A methionine on one of the target's helices lies at a meeting point of this interface, touched by both helices of a 66-residue minibinder. The target is a CopY family transcriptional regulator from Chloroflexales, possibly just one domain of it. All structures and binding outcomes here are computed predictions, not measurements.

Target sequence: MARMCAFTFRPQGAGIEKFFGSLESAILELMWAEGECSARQIYEALRDRGKRISYGATKTVLDRLVRKQILQRVADGRRFLYLARIDRATLMHRLINAMIASLRDDADSDIVTALVDEVRCLQTSGAAA

Starting binder: MTPAERQRRLDEENLRMLKLLIAVAQAILRRLERRGSSKRSIRKVRRIIKAAKSLYRFIEEHLRRQ

Here is the predicted structure of the unmutated complex.
Amino acid sequence: MARMCAFTFRPQGAGIEKFFGSLESAILELMWAEGECSARQIYEALRDRGKRISYGATKTVLDRLVRKQILQRVADGRRFLYLARIDRATLMHRLINAMIASLRDDADSDIVTALVDEVRCLQTSGAAA
Amino acid sequence: MTPAERQRRLDEENLRMLKLLIAVAQAILRRLERRGSSKRSIRKVRRIIKAAKSLYRFIEEHLRRQ
């Protein structure tokens, strides 16, 4: 059974960068748009988009994403192709649930109290329906 | 159902979930602010709202380009 993809909530980034590093985010967006790509193709696409990165650094990040089971690597003759293990919509769904869990499971009782009070208010406002 | 249709349908659900998350988080924030709750709690909820709005725009842009 494949392991669950690992990701971390990071609220400071833009777009999916709030959840991943900038380079990792760019690679994921590329993989969802292009499908299967060799490491060379990914590197060239990143450079064309203005990323200042070496081929070696690109390969290192790709292999890390494979180890994390975010990408998979498949043999294609003498080379490997990379592709996303998780489609974009499914990853978005998981990120949304992580945000909900962060709000719901907070150790700070102020947030939990405010949530409970909001639910109680909604129940008294519309529950008769 | 095709993989593309599945992704589109899930993205529509993702947008609905984000709208609800934003609305609830904003209501929580208003309560925290009125109560003078800790700045840490207020910052956390504000960051969640910002992240959810950013993700909403990201998904919305993707759907519009299809």

That methionine is the target's M92. Nearby runs a nonpolar stretch of I96, M99, I100 and L103, with acidic residues beyond it. Each trial makes substitutions in the binder and is compared with the baseline, the best design so far, which at first is the starting binder.

## Trial 1: Q7E/D11N/R47D

On binder helix 1, Q7 touches target D87 and A89, and D11 forms a salt bridge with target R88. On helix 2, R47 rests against target P11. Predicted binding is essentially unchanged, so the baseline stays. N11 gives up the bridge, while E7 makes its own to R88 but sits near the like-charged D87. These effects may cancel.

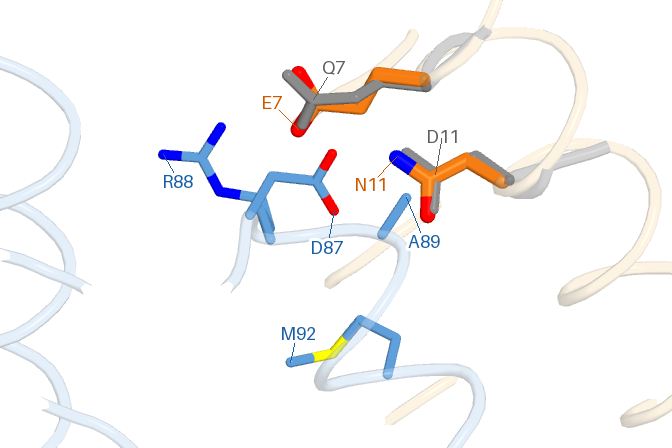
Q7E and D11N near target D87, R88, A89 and M92, with old side chains in gray, new ones in orange and target residues in blue. Each close-up shows one of several predicted models, with close polar atoms joined by dashes; the text goes by what most predictions agree on, which may be fewer bonds.

## Trial 2: L10A/D11N/R47S

Binder L10 lies across target A89, T90 and H93, D11 pairs with target R88, and R47 meets target P11. The design ranks level with the baseline and is not kept. A10 only grazes target A89, the R88 bridge disappears, and S47 makes little contact. The original side chains appear dispensable.

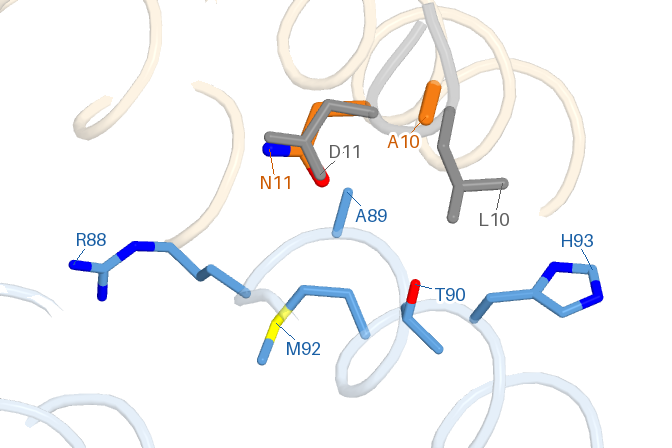
D11N and L10A beside target R88, A89, T90, M92 and H93.

## Trial 3: L21W

Binder L21, midway along helix 1, sits against target M99 and I100. With tryptophan, the design ranks lower and is dropped. W21 keeps I100 but loses M99, and binder L55 comes away from target M92. The rigid ring probably fits this nonpolar patch less well than leucine.

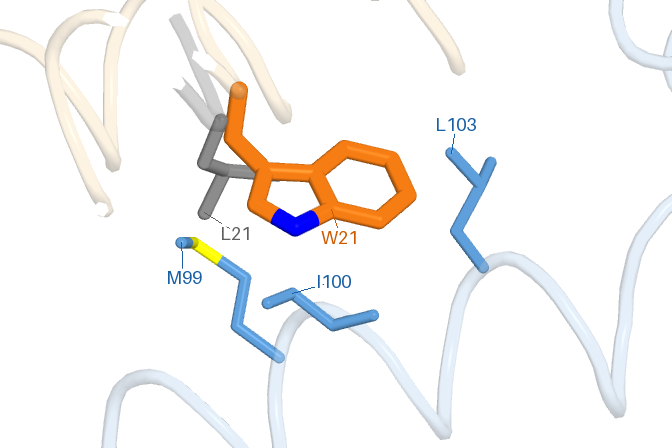
L21W with target M99, I100 and L103.

## Trial 4: M17I/L21N/L55F

All three binder residues make nonpolar contacts: M17 with target H93 and I96, L21 with target M99 and I100, and L55 with target M92. The predicted loss is large, and the baseline stands. No reliable bound arrangement emerges. A polar asparagine facing hydrophobic side chains is a plausible cause, but the other substitutions could contribute.

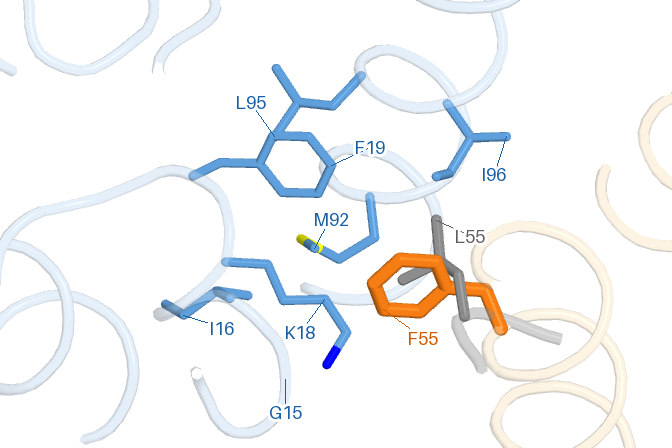
L55F among target G15, I16, K18, F19, M92, L95 and I96.

## Trial 5: L10V

Valine shortens binder L10, which spans target A89, T90 and H93. The predicted effect is neutral, leaving the baseline in place. V10 reaches only A89, suggesting that leucine's extra coverage at this end adds little.

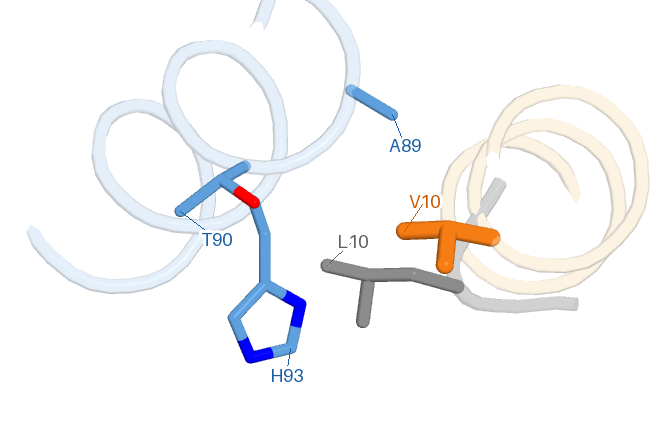
L10V next to target A89, T90 and H93.

## Trial 6: A52L

Binder A52, on helix 2, touches target M99. The leucine variant is expected to be a much weaker binder and is discarded. L52 still meets M99, but binder L21 no longer does. The larger side chain likely crowds a space that alanine lets both helices share.

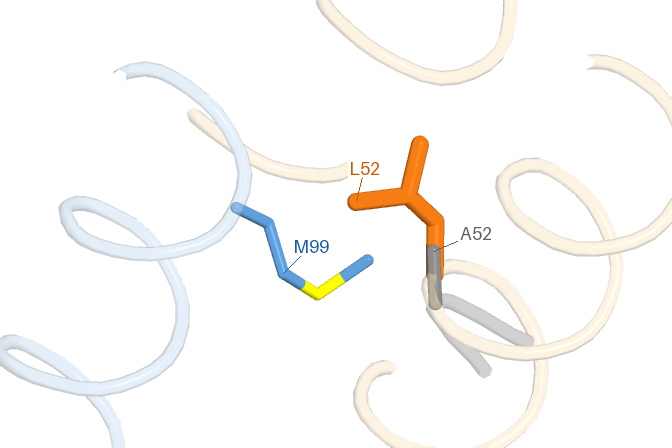
A52L against target M99.

## Trial 7: Q7H/N14L/A52V

Binder Q7 touches target D87 and A89, and A52 touches target M99. Binder N14 hydrogen-bonds to target H93 and the backbone of A89, while lying against M92 and I96. This combination ranks far lower and is not kept. Its placement on the target is too uncertain to read. Leucine cannot make asparagine's side-chain hydrogen bonds, and valine enlarges position 52, so either could be responsible.

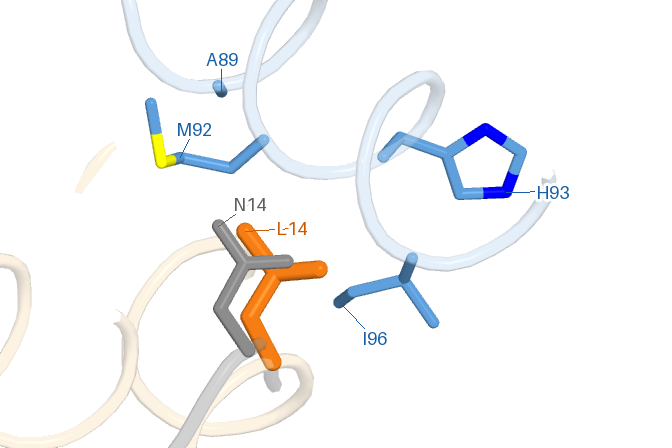
N14L with target A89, M92, H93 and I96.

## Trial 8: S41N

Early in binder helix 2, S41 hydrogen-bonds to target D108 and touches I111. Asparagine leaves predicted binding about where it was, and the baseline holds. N41 preserves both interactions, so either small hydrogen-bond donor seems to suit this acidic loop.

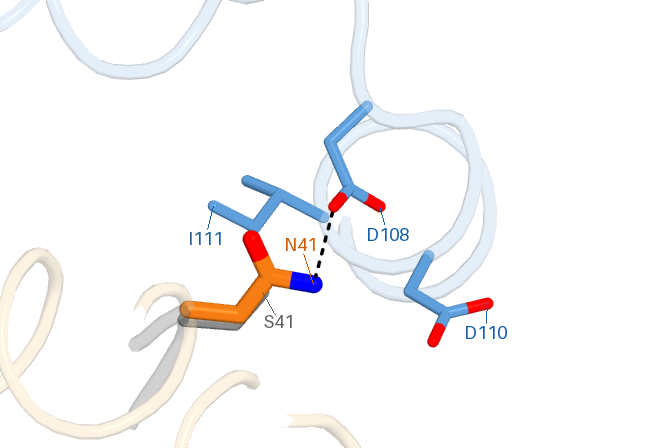
S41N near target D108, D110 and I111.

## Trial 9: L55Q

Binder L55 leans on target M92 from helix 2. Predicted binding is weaker with glutamine, so leucine stays. Q55 only brushes M92 and M99, and binder A52 loses its contact with target M99. A polar amide is probably a poor partner for these methionines.

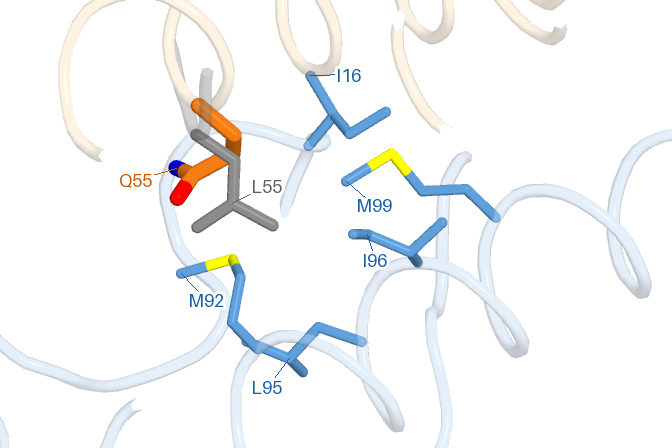
L55Q amid target I16, M92, L95, I96 and M99.

## Trial 10: L21R

Arginine replaces binder L21 opposite target M99 and I100. The predicted effect is strongly negative, and the substitution is dropped. The model finds no dependable pose, though the likely difficulty is the cost of burying a charge against nonpolar side chains.

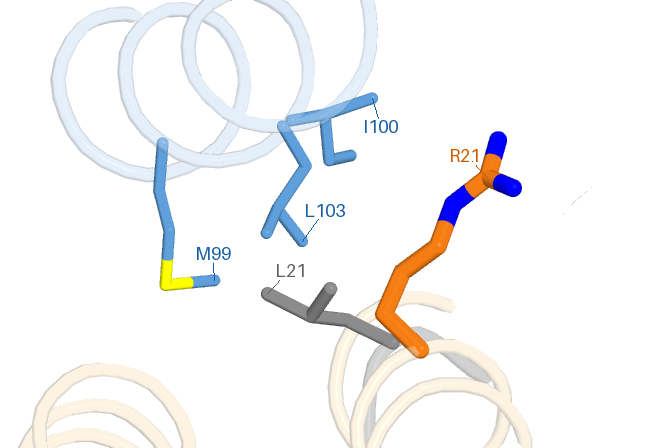
L21R facing target M99, I100 and L103.

## Trial 11: L21H/I28V/A51V

Binder L21 contacts target M99 and I100, I28 contacts target A114 and L115, and A51 contacts target F9. The result is a predicted loss, and the baseline remains. V28 keeps its partners, while V51 trades F9 for target K18, F19 and M99. H21 loses M99, and binder L55 loses target M92. The resemblance to L21W points toward position 21, without isolating it.

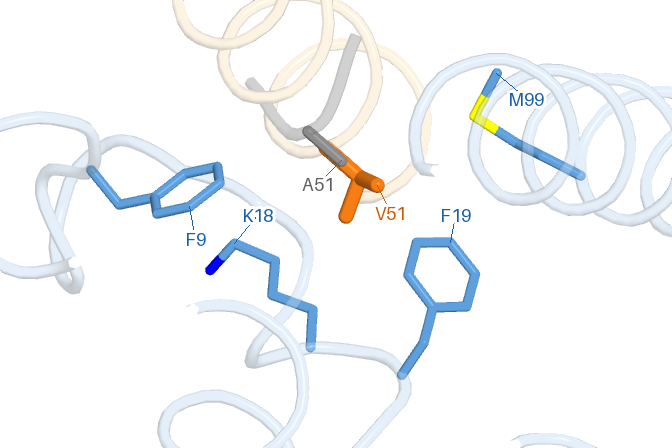
A51V with target F9, K18, F19 and M99.

## Trial 12: L21Q/R35S/R47K

Binder L21 covers target M99 and I100, R35 forms a salt bridge with target D117, and R47 touches target P11. The design ranks far below the baseline and is set aside. No trustworthy complex is predicted. Glutamine is the leading suspect, since every design replacing L21 ranks lower, although removing R35's charge may also matter.

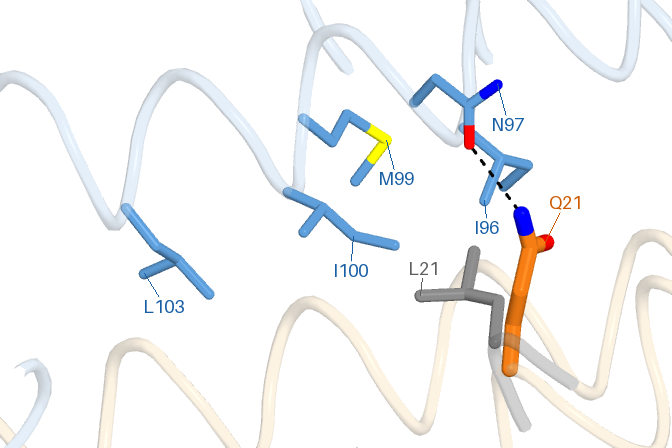
L21Q near target I96, N97, M99, I100 and L103.

## Trial 13: F58Y

Late in binder helix 2, F58 lies against target I16, E29 and M92. With tyrosine, the design is expected to be a stronger binder and becomes the new baseline. Y58 retains those contacts, adds target G15 and R88, and hydrogen-bonds to E29. Binder A51 and L55 also reach target F19. The hydroxyl probably helps by giving the carboxylate a partner while the ring preserves the nonpolar packing.

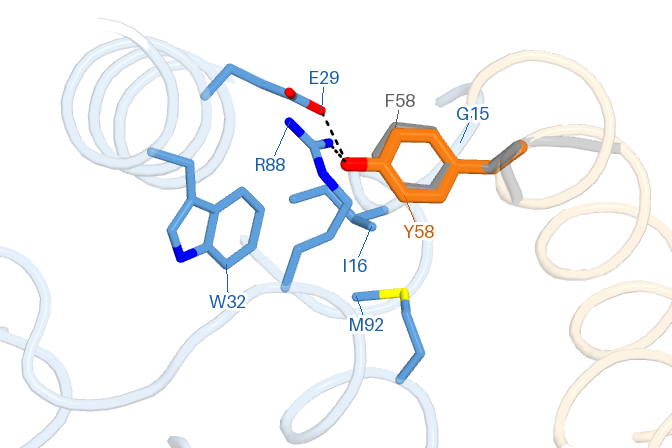
F58Y among target G15, I16, E29, W32, R88 and M92.

## Trial 14: L10P/A25L/R47A

In the Y58 baseline, binder L10 covers target A89, T90 and H93, A25 grazes target L103, and R47 touches target F9. There is no clear predicted gain or loss, so none of these carries forward. L25 now packs against L103, while P10 and A47 make little contact and binder Q7 and D11 leave target A89. Proline may loosen the start of helix 1, offsetting the added packing, or neither may matter much.

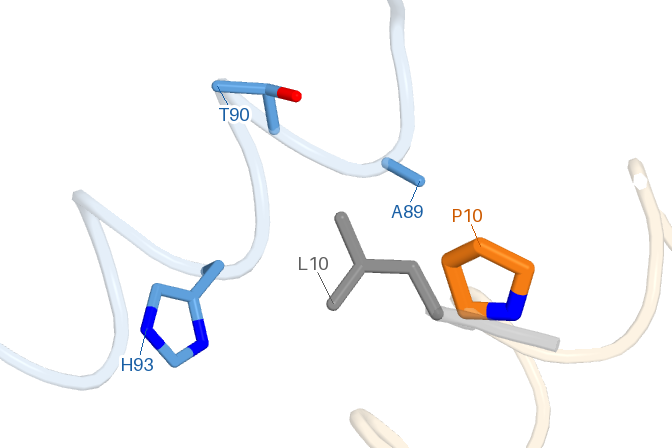
L10P beside target A89, T90 and H93.

## Trial 15: H62E

Near the binder's C terminus, H62 touches and hydrogen-bonds to target R88. The glutamate variant ranks about the same, and histidine stays. E62 still touches R88, but forms no salt bridge and lies near target E29. Repulsion from that acid may cancel any attraction to the arginine.

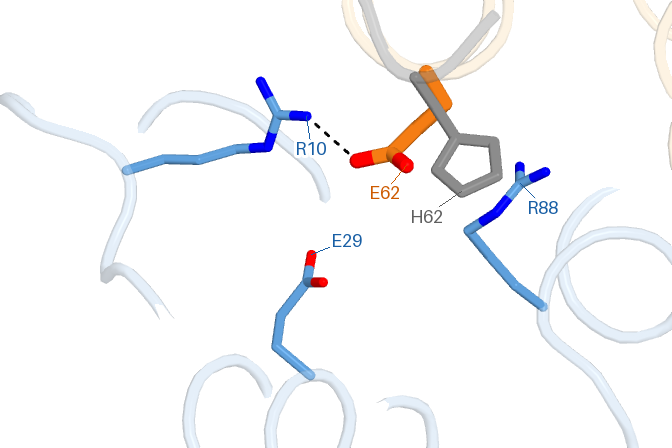
H62E with target R10, E29 and R88.

## Trial 16: I28V/R31F/S37E

Binder I28 touches target A114 and L115. Binder R31 lies along target A114 and D117 and pairs with E118, while S37, in the binder's loop, meets target D110. Predicted binding hardly moves, and the baseline is retained. The interface rearranges, however: V28 meets target V112, F31 meets target S109 and V112, and E37 approaches the like-charged target D108. The salt bridges of binder R31 and R35 are both gone. New nonpolar contacts may compensate.

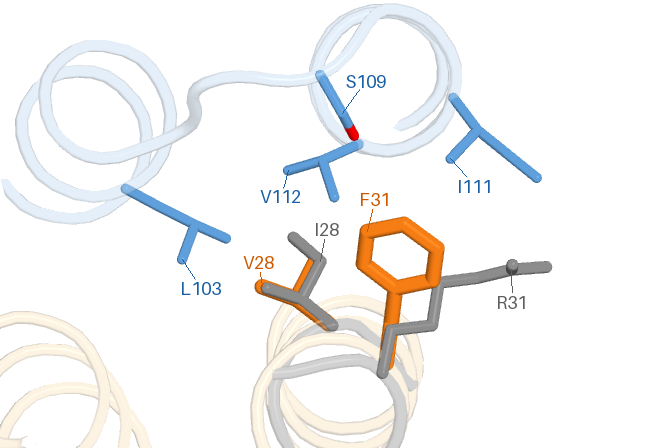
R31F and I28V near target L103, S109, I111 and V112, with the old binder laid onto the new pose.

## Trial 17: Q7E

Binder Q7, against target D87 and A89, now changes alone. The predicted effect is negligible, so the baseline keeps glutamine. E7 holds the same contacts, and its closeness to the acidic D87 seems to cost little.

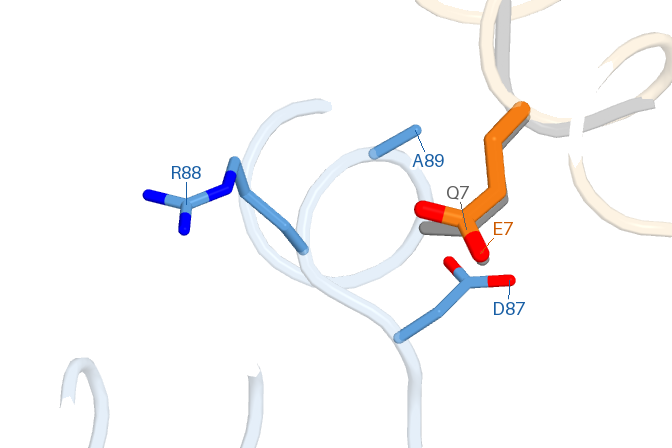
Q7E next to target D87, R88 and A89.

## Trial 18: L20V/S38A/K50D

Binder L20 has no consistent target contact, loop residue S38 grazes target D108 and D110, and K50 on helix 2 only skims target K18. The design ranks higher, and all three substitutions enter the baseline. D50 forms a salt bridge with K18, while V20 and A38 contribute little direct contact. Binder I28 gains target L103, and binder S41 switches its hydrogen bond from target D108 to D110. Turning a like-charged pair into an attractive one is a plausible explanation, but no variant tests K50D alone.

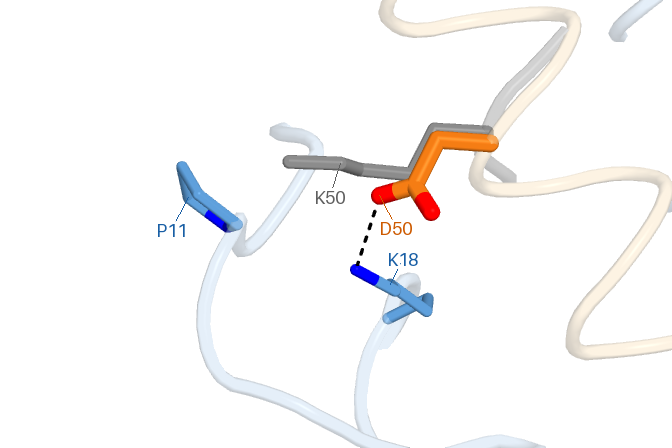
K50D with target P11 and K18.

## The best design

The final baseline, L20V/S38A/K50D/F58Y, ranks higher than the starting binder, and its interface is predicted with confidence.

Final binder: MTPAERQRRLDEENLRMLKVLIAVAQAILRRLERRGSAKRSIRKVRRIIDAAKSLYRYIEEHLRRQ

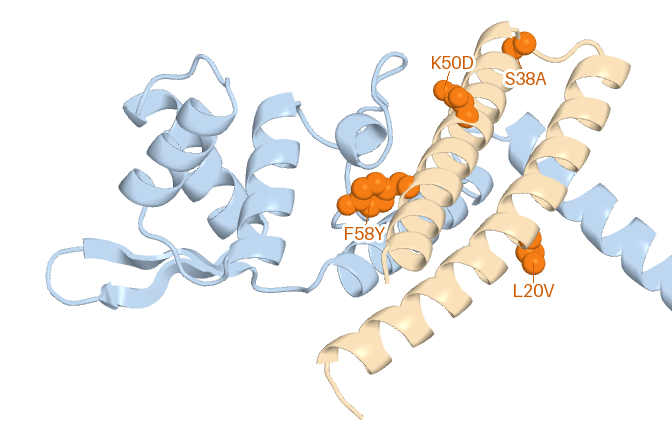
The whole final complex, with the target in pale blue, the binder in pale orange and side chains that differ from the start as orange spheres.

## What this target wants

The predictions favor a closely fitted nonpolar center: binder L21 against target M99 and I100, a small A52 beside target M99, and L55 against target M92. They disfavor aromatic, polar or charged replacements at 21, extra bulk at 52, and a polar side chain at 55. Binder N14 supplies hydrogen bonds to target A89 and H93 and seems worth preserving, though it is never changed alone.

Around that center, the predictions favor matching the target's polar groups. Tyrosine at binder position 58, hydrogen-bonded to target E29, is the only gain traced to a single substitution. Aspartate at binder position 50, facing target K18, is supported only together with L20V/S38A. Binder R31, R35, S41 and K44 complement the target's acidic residues in the final model, though the arginines' salt bridges appear replaceable. Binder positions 7, 10, 11, 47 and 62 each tolerate substitution without a predicted gain.